Antibody replacements against a DUF4333 domain-containing protein

The target is a DUF4333 domain-containing protein from an unclassified Mycolicibacterium: MAGCTVSVGGRVGAPAEIAPDVPHVPRAGLEKSIKEDLSAKAGVELKSVTCDGLLKGTVGATQRCVATGADGVSYGITVRTKSVTGTHVKFDITVDDEPIK

The starting antibody Fv, numbered sequentially along each chain: VH: EVQLVESGGGLVQPGGSLRLSCAASGFTFEFFRMHWVRQSPGKGLEWVARINVDTGVKRYADSVKGRFTISADTSKNTAYLQMNSLRAEDTAIYYCSREASFFTPGDDYWGQGTLVTVSS VL: DIQMTQSPILLSASVGDRVTITCRASQDIRNFLAWYQQRTNGSPRLLIYSASLLQSGVPSRFSGSRSGTDFTLTISSLQPEDEADYYCQQSYSYPYTFGAGTKVEIK

The predicted pose of the binder on its target:
């Protein structure tokens, strides 16, 4: 699995569809964690990561995001919740095979 | 240190088969896309096939579709190129290479190459 | 398929010279262009990726640039070890394609 294990804890945010005690990764934190992880793996600083929303703290839940490199090329990304320990949500990152053209 | 070592080349008759191997070391194999690229005096460098080791998604040049199969075995850190129905024009040095990343396209490590000769 | 037209085919120059190799794509490939060096009996070596970004470990005398669909590899001061074949490759669209190569010789 082409992923990095990034532990992002927290139940911060206000999405209407999430029960108050269900862990999740807020959109801004998700975007930051993905950007840091992919930049490290790529060996270059990414320009941006933008997600469609939060990531639910339910194993197997997914979220779609877009990562943009310094050269302006963008890839779609799927983030999948791998495990949840207390308030810490671990997720895998899969980059689409082809760039957004 | 990243290393890629090709093997399995040789002399084969037209219509024959060979399987090339690319043994990888020094990096997390499933994080990368692996390529086969061949080189011949008449056609220069020609991209042949690519596999995303994590997802298994494969791509082929039109000249080899239906005859060649790229694959990867993560337990052995090895990529393969199964070549069937070989033709004289498949004669070349075959390299495997590692694509650096999705965001830094370019093949940053290459093996030494393995020679495939298709001749009667 | 995207054709990559590389020129010149052969370039003979002296140590210290500025060397320029060009590559033209048959259609827009954005910055999906890499430059490779291949010395005699060697494997290709990545020099430049994304048209202009220098690969780690490559001397700073190498640079790449883009103007539309025209791409240029420049060696600012040719060294003896730069004698090699040079190739451009696009990775914008499958099948990925290479230029025919430029042989750089030292006079």
């Amino acid at each position: 699995m082409a992923g990095c294990t990034v532990s992002v804890g927290g139940r911060v945010g206000a999405p209407a569809e999430i029960a108050p005690d269900v862990p999740h990764v807020p959109r801004a934190g998700l975007e930051k964690s993905i950007k840091e992880d992919l930049s490290a793996k790529a060996g270059v600083e990414l320009k941006s990561v933008t997600c469609d929303g939060l990531l639910k703290g339910t194993v197997g839940a997914t979220q779609r995001c877009v990562a943009t490199g310094a050269d302006g090329v963008s890839y779609g990304i799927t983030v999948r919740t791998k495990s949840v320990t207390g308030t810490h949500v671990k997720f895998d990152i899969t980059v689409d095979d082809e760039p957004i053209k | 240190e990243v290393q890629l070592v090709e093997s399995g080349g040789g002399l084969v008759q037209p219509g024959g088969s060979l399987r090339l191997s690319c043994a990888a070391s020094g990096f997390t194999f499933e994080f990368f896309r692996m390529h086969w690229v061949r080189q011949s005096p008449g056609k220069g460098l020609e991209w042949v096939a690519r596999i995303n080791v994590d997802t298994g998604v494969k791509r082929y040049a039109d000249s080899v579709k239906g005859r060649f199969t790229i694959s990867a075995d993560t337990s052995k850190n090895t990529a393969y190129l199964q070549m069937n129905s070989l033709r004289a024009e498949d004669t070349a040095i075959y390299y495997c290479s590692r694509e650096a990343s999705f965001f830094t396209p370019g093949d940053d490590y290459w093996g030494q190459g393995t020679l495939v000769t298709v001749s009667s | 398929d995207i054709q990559m037209t590389q020129s010149p085919i052969l370039l003979s120059a002296s140590v210290g010279d500025r060397v320029t190799i060009t590559c033209r794509a048959s259609q827009d490939i954005r910055n999906f262009l890499a430059w490779y060096q291949q010395r005699t009996n060697g494997s290709p070596r990545l020099l430049i990726y994304s048209a202009s970004l220098l690969q780690s470990g490559v001397p700073s005398r190498f640079s790449g640039s883009r103007s539309g669909t025209d791409f240029t590899l420049t060696i600012s001061s040719l060294q003896p070890e730069d004698e090699a074949d040079y190739y451009c490759q696009q990775s914008y669209s499958y099948p990925y394609t290479f230029g025919a190569g430029t042989k750089v010789e030292i006079k």

None of these antibodies was made or assayed, so all structures and binding effects are predictions.

The first design is heavy V57I, in CDR-H2, where valine rests against target D97. It ranks about level with the starting antibody, which remains the template, the best design so far. Isoleucine meets the same aspartate, and its extra carbon seems to add little.

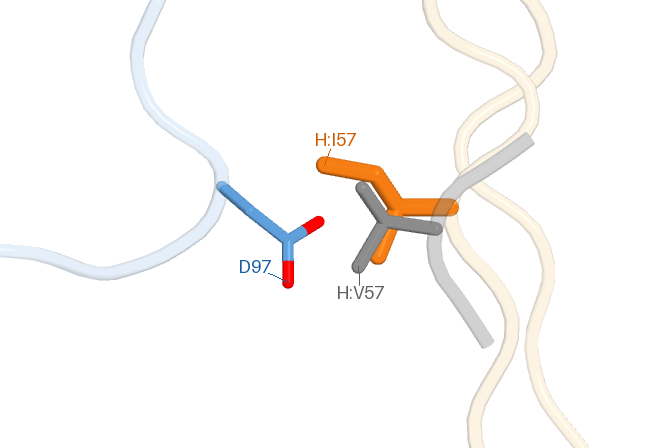
Heavy V57I beside target D97, with the old side chain gray, the new one orange and the target blue. Here and below, any dashes link polar atoms that lie close in one sampled model; only those that persist from model to model count as bonds in the text.

Heavy A100I enlarges a CDR-H3 alanine that has no lasting contact with the target. The calculation is indifferent, and the template stays. Isoleucine grazes target A42 while heavy T104 leaves target V44, perhaps an even trade.

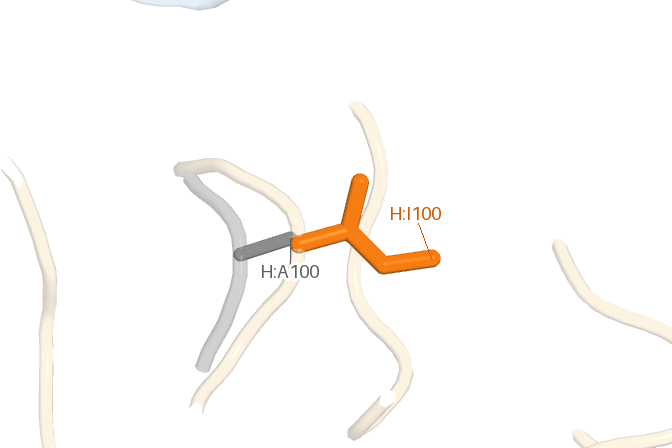
Heavy A100I, with no target residue near enough to draw.

Next comes heavy V57I/F103L/T104S with light L53Y. Heavy V57 touches target D97; in CDR-H3, F103 lies against target L38, L46, A67 and Y75, and T104 against target V44. Light L53, in CDR-L2, makes no consistent contact. The combination is predicted to improve binding and becomes the template.

Heavy I57 keeps target D97, heavy L103 meets target V44 and L46, and target D71 is brushed by heavy S104 and covered by light Y53. Heavy F102 now reaches target L38, while heavy R33 leans on target D97 and hydrogen-bonds to the neighboring D96 backbone. A smaller residue at heavy 103 may let the loop settle better, but no single replacement can take the credit.

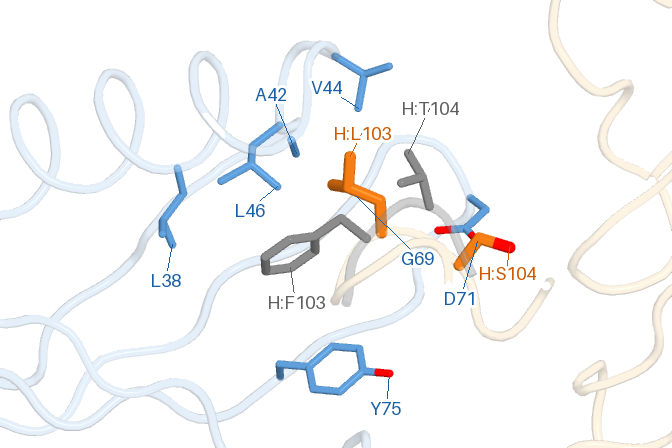
Heavy F103L/T104S among target L38, A42, V44, L46, G69, D71 and Y75.

Heavy F102H changes the ring that sits among target L38, L46, Y75 and V95. The design ranks far worse. The complex can no longer be placed reliably, probably because histidine brings polar nitrogens into a largely hydrophobic pocket that offers little in return for the water they shed.

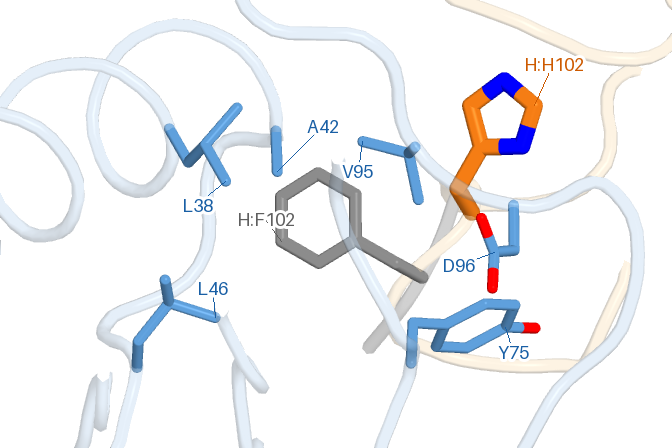
Heavy F102H with target L38, A42, L46, Y75, V95 and D96.

Light Y92R replaces a CDR-L3 tyrosine that lies along target K101 and hydrogen-bonds to it through the main chain. This underperforms in silico. Arginine keeps both interactions, and target E98 gains a salt bridge from heavy R50 and a hydrogen bond from light Y94, but heavy R33 loses its salt bridge to target D97. A positive charge is plausibly a poorer neighbor for lysine than an aromatic ring.

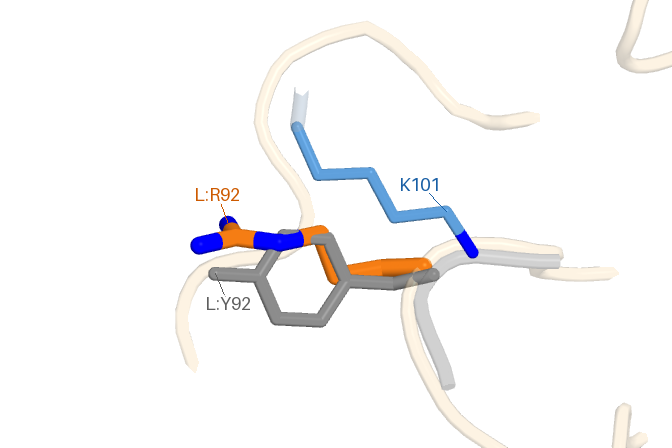
Light Y92R next to target K101.

In the same loop, light Y94N shortens a tyrosine that only skims target E98. The calculation strongly disfavors it and yields no dependable arrangement. So slight a contact does not explain the result; the ring may instead support the loop or the junction between heavy and light chains.

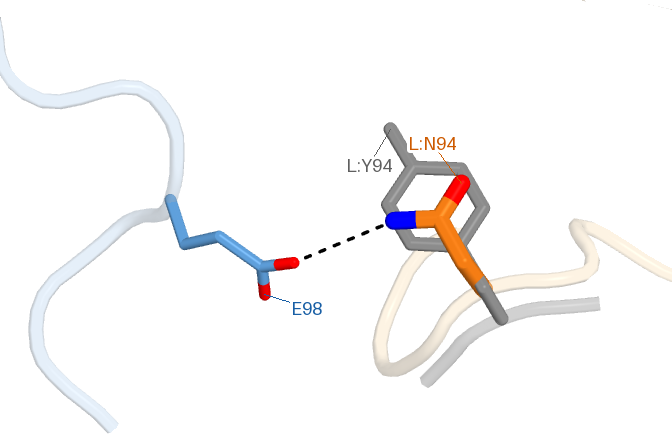
Light Y94N near target E98.

Light Y94L puts a hydrophobic side chain in place of that same tyrosine at the edge of target E98. It is far inferior by the score, again with uncertain placement. Since neither asparagine nor leucine substitutes, the position seems to need something particular to tyrosine, perhaps its ring, length or hydroxyl.

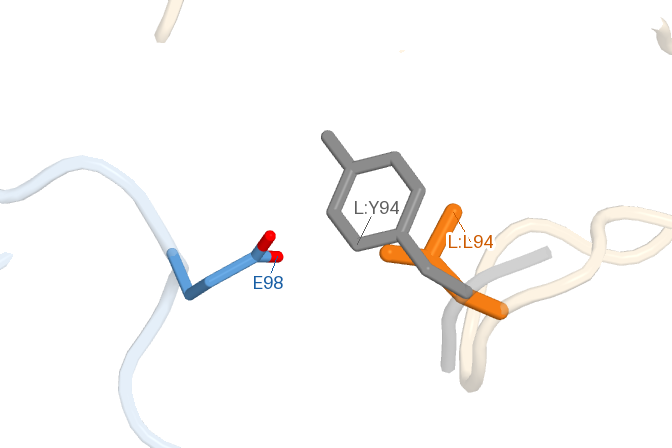
Light Y94L near target E98.

Light Y53N exchanges the ring covering target D71 for a small amide. The replacement is predicted to impair binding. Asparagine scarcely reaches that aspartate, and heavy R33 stops leaning on target D97. A broad contact surface appears more useful here than polarity alone.

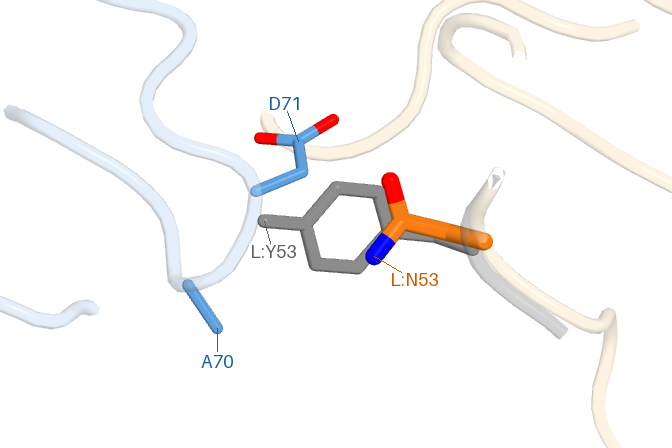
Light Y53N beside target A70 and D71.

Heavy N52T/F102S/L103A comes with light S50N. Heavy N52 hydrogen-bonds to target D97, and light S50 touches and hydrogen-bonds to target D71. Heavy F102 and L103 together cover target L38, V44, L46, Y75 and V95. The design falls far below the template in rank, and no trustworthy complex emerges. Stripping the hydrophobic tip from CDR-H3 is a likely cause, though it cannot be separated from the other replacements.

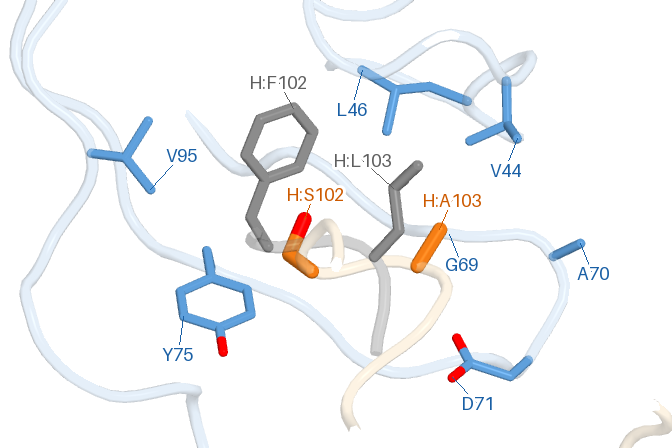
Heavy F102S/L103A laid onto the template's pose, with target V44, L46, G69, A70, D71, Y75 and V95.

Heavy F31L trims a CDR-H1 ring that rests on target L38 and K41, both in a helix. The result ranks worse. Leucine makes no persistent contact, and light F32 also lets go of target K101. Phenylalanine probably supplies the reach needed to meet the target leucine and the aliphatic stem of the lysine.

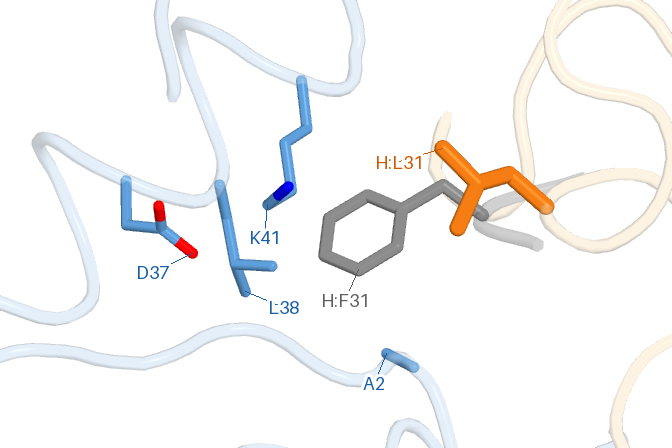
Heavy F31L with target A2, D37, L38 and K41.

Heavy R50L/F102G/L103G/S104N alters the arginine paired with target D97, the two residues covering the hydrophobic patch around target L46 and Y75, and the serine brushing target D71. It underperforms heavily in silico, leaving the binding geometry unresolved. Lost charge pairing, lost hydrophobic surface and a floppier glycine loop could each contribute.

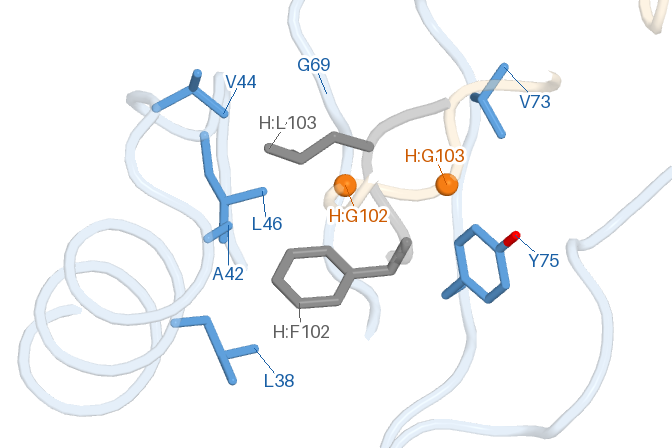
Heavy F102G/L103G laid onto the template's pose, with target L38, A42, V44, L46, G69, V73 and Y75.

Heavy V53I/I57V/E99Q is combined with light Y53L. Heavy V53 has no regular target partner, heavy I57 touches target D97, heavy E99 grazes target Y75, and light Y53 covers target D71. The calculation disfavors this design. Heavy V57 and light L53, both reversions, keep their partners, while heavy I53 and Q99 find none. Elsewhere, heavy R33 loses its salt bridge to target D97, and light F32 and Y49 leave target K101 and D71, respectively. Such scattered losses suggest a shifted fit, without identifying the replacement responsible.

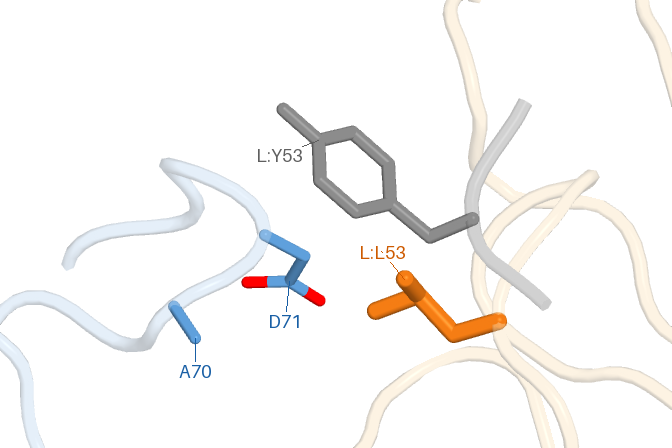
Light Y53L beside target A70 and D71.

Heavy D54G removes a CDR-H2 aspartate that met target M1 in the starting antibody but has no stable partner in the template. It outperforms the template in silico and takes its place. Glycine lightly contacts target G3 and C4, and heavy R50 gains a salt bridge to target E98, although heavy R33 gives up its hydrogen bond to target D96 and its packing against target D97. Removing a negative charge near this acidic stretch may help, as may glycine's backbone freedom.

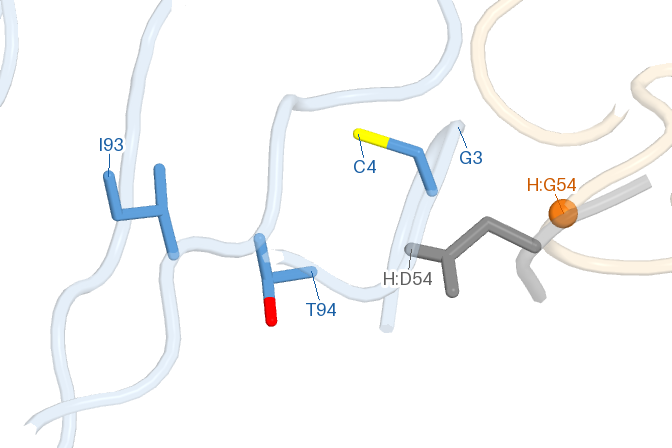
Heavy D54G with target G3, C4, I93 and T94.

Next door, heavy T55N replaces a threonine in glancing contact with target G3 and D97. It is predicted to impair binding severely. Asparagine holds neither contact, and the bridge from heavy R50 to target E98 disappears. These losses look small for such a drop, so the branched threonine may also help shape CDR-H2.

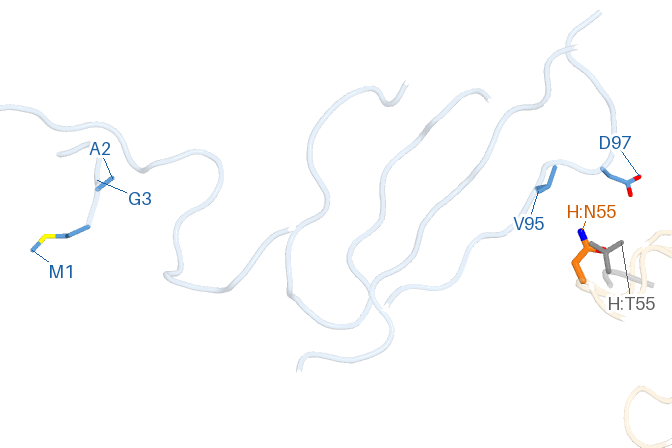
Heavy T55N with target M1, A2, G3, V95 and D97.

Heavy F102L returns to the pocket, where the ring now contacts target L38, A42, L46, A67, Y75 and V95. The ranking is essentially unchanged, and the template keeps phenylalanine. Leucine retains target L38, Y75 and V95, while heavy T55 settles against target D97 and the heavy S101 backbone hydrogen-bonds to target Y75. Set beside the histidine result, this suggests that hydrophobicity matters more here than aromaticity.

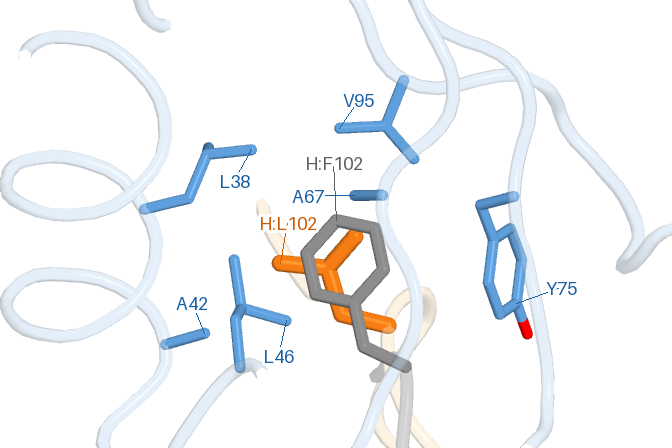
Heavy F102L among target L38, A42, L46, A67, Y75 and V95.

Heavy A100I recurs on the present template, where the alanine just reaches target Y75. The calculation favors it, and it is carried forward. Isoleucine itself has no sustained target contact, but heavy P105 now meets target P99 and light F32 meets target V73. The benefit is presumably indirect, through the shape of CDR-H3, and dependent on the intervening replacements, since it was absent in the starting antibody.

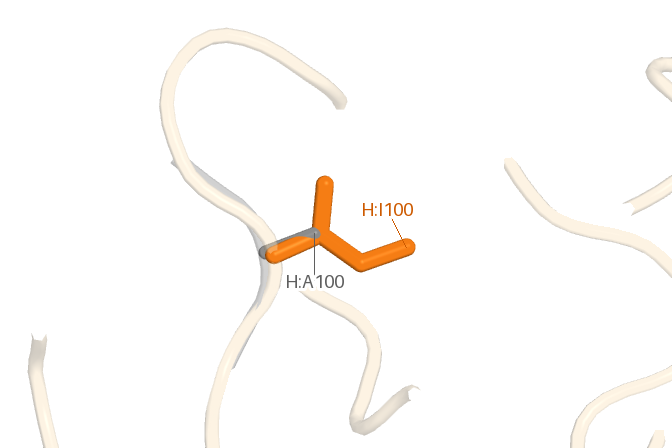
Heavy A100I, with no target residue within drawing distance.

Heavy R33L/R50N is paired with light Y53H/Y92N. Heavy R33 hydrogen-bonds to the target D97 backbone, and heavy R50 forms salt bridges with target D97 and E98. Light Y53 covers target A70 and D71, and light Y92 holds target K101. By the score the design is far inferior, and its position on the target is uncertain. Removing two arginines from opposite an acidic loop is probably costly, though the lost tyrosines may share the blame.

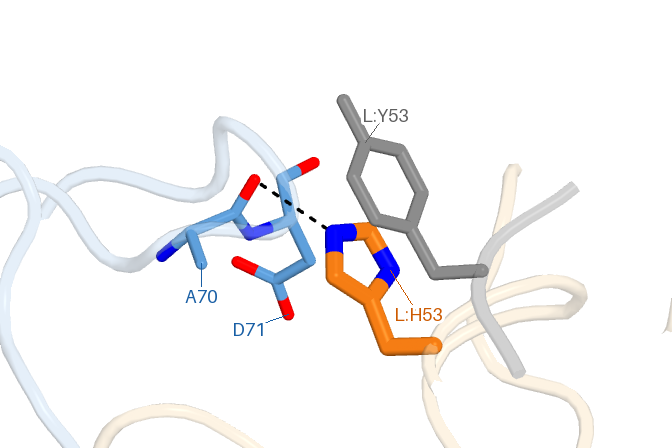
Light Y53H beside target A70 and D71.

The best design overall carries heavy D54G/V57I/A100I/F103L/T104S and light L53Y. It ranks far better than the starting antibody, and its interface is predicted with moderate confidence.

Its sequence: VH: EVQLVESGGGLVQPGGSLRLSCAASGFTFEFFRMHWVRQSPGKGLEWVARINVGTGIKRYADSVKGRFTISADTSKNTAYLQMNSLRAEDTAIYYCSREISFLSPGDDYWGQGTLVTVSS VL: DIQMTQSPILLSASVGDRVTITCRASQDIRNFLAWYQQRTNGSPRLLIYSASYLQSGVPSRFSGSRSGTDFTLTISSLQPEDEADYYCQQSYSYPYTFGAGTKVEIK

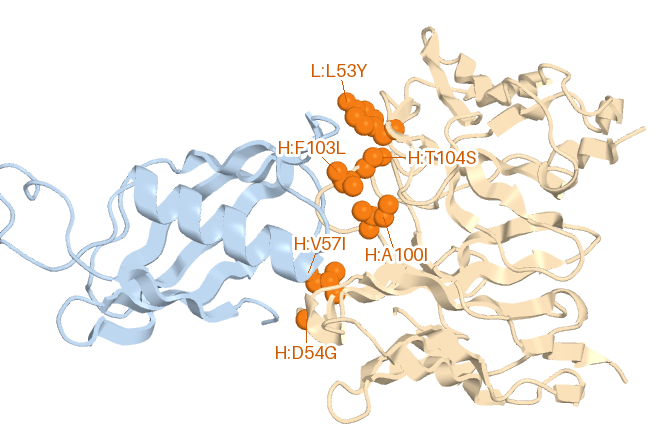
The whole final complex, with the target pale blue, the antibody pale orange and side chains that differ from the start as orange spheres.

Against this target, the predictions favor a hydrophobic CDR-H3 tip, with phenylalanine or leucine at heavy 102 against target L38, Y75 and V95, and with phenylalanine at heavy 31 reaching the helix. They favor positive charge opposite target D97 and E98, supplied by heavy R33, R50 and R59, with a hydrogen bond from heavy N52, although none of these was replaced alone. On the light chain they favor tyrosine at 53, over target A70 and D71, and at 92, along target K101.

Positions with little direct contact matter too: the predictions prefer heavy G54, heavy T55, light Y94 and, in this setting, heavy I100. They argue against histidine at heavy 102, arginine at light 92, asparagine at heavy 55, smaller side chains at heavy 31 or light 53 and 94, and combinations that strip the CDR-H3 tip or the arginines facing the acidic loop.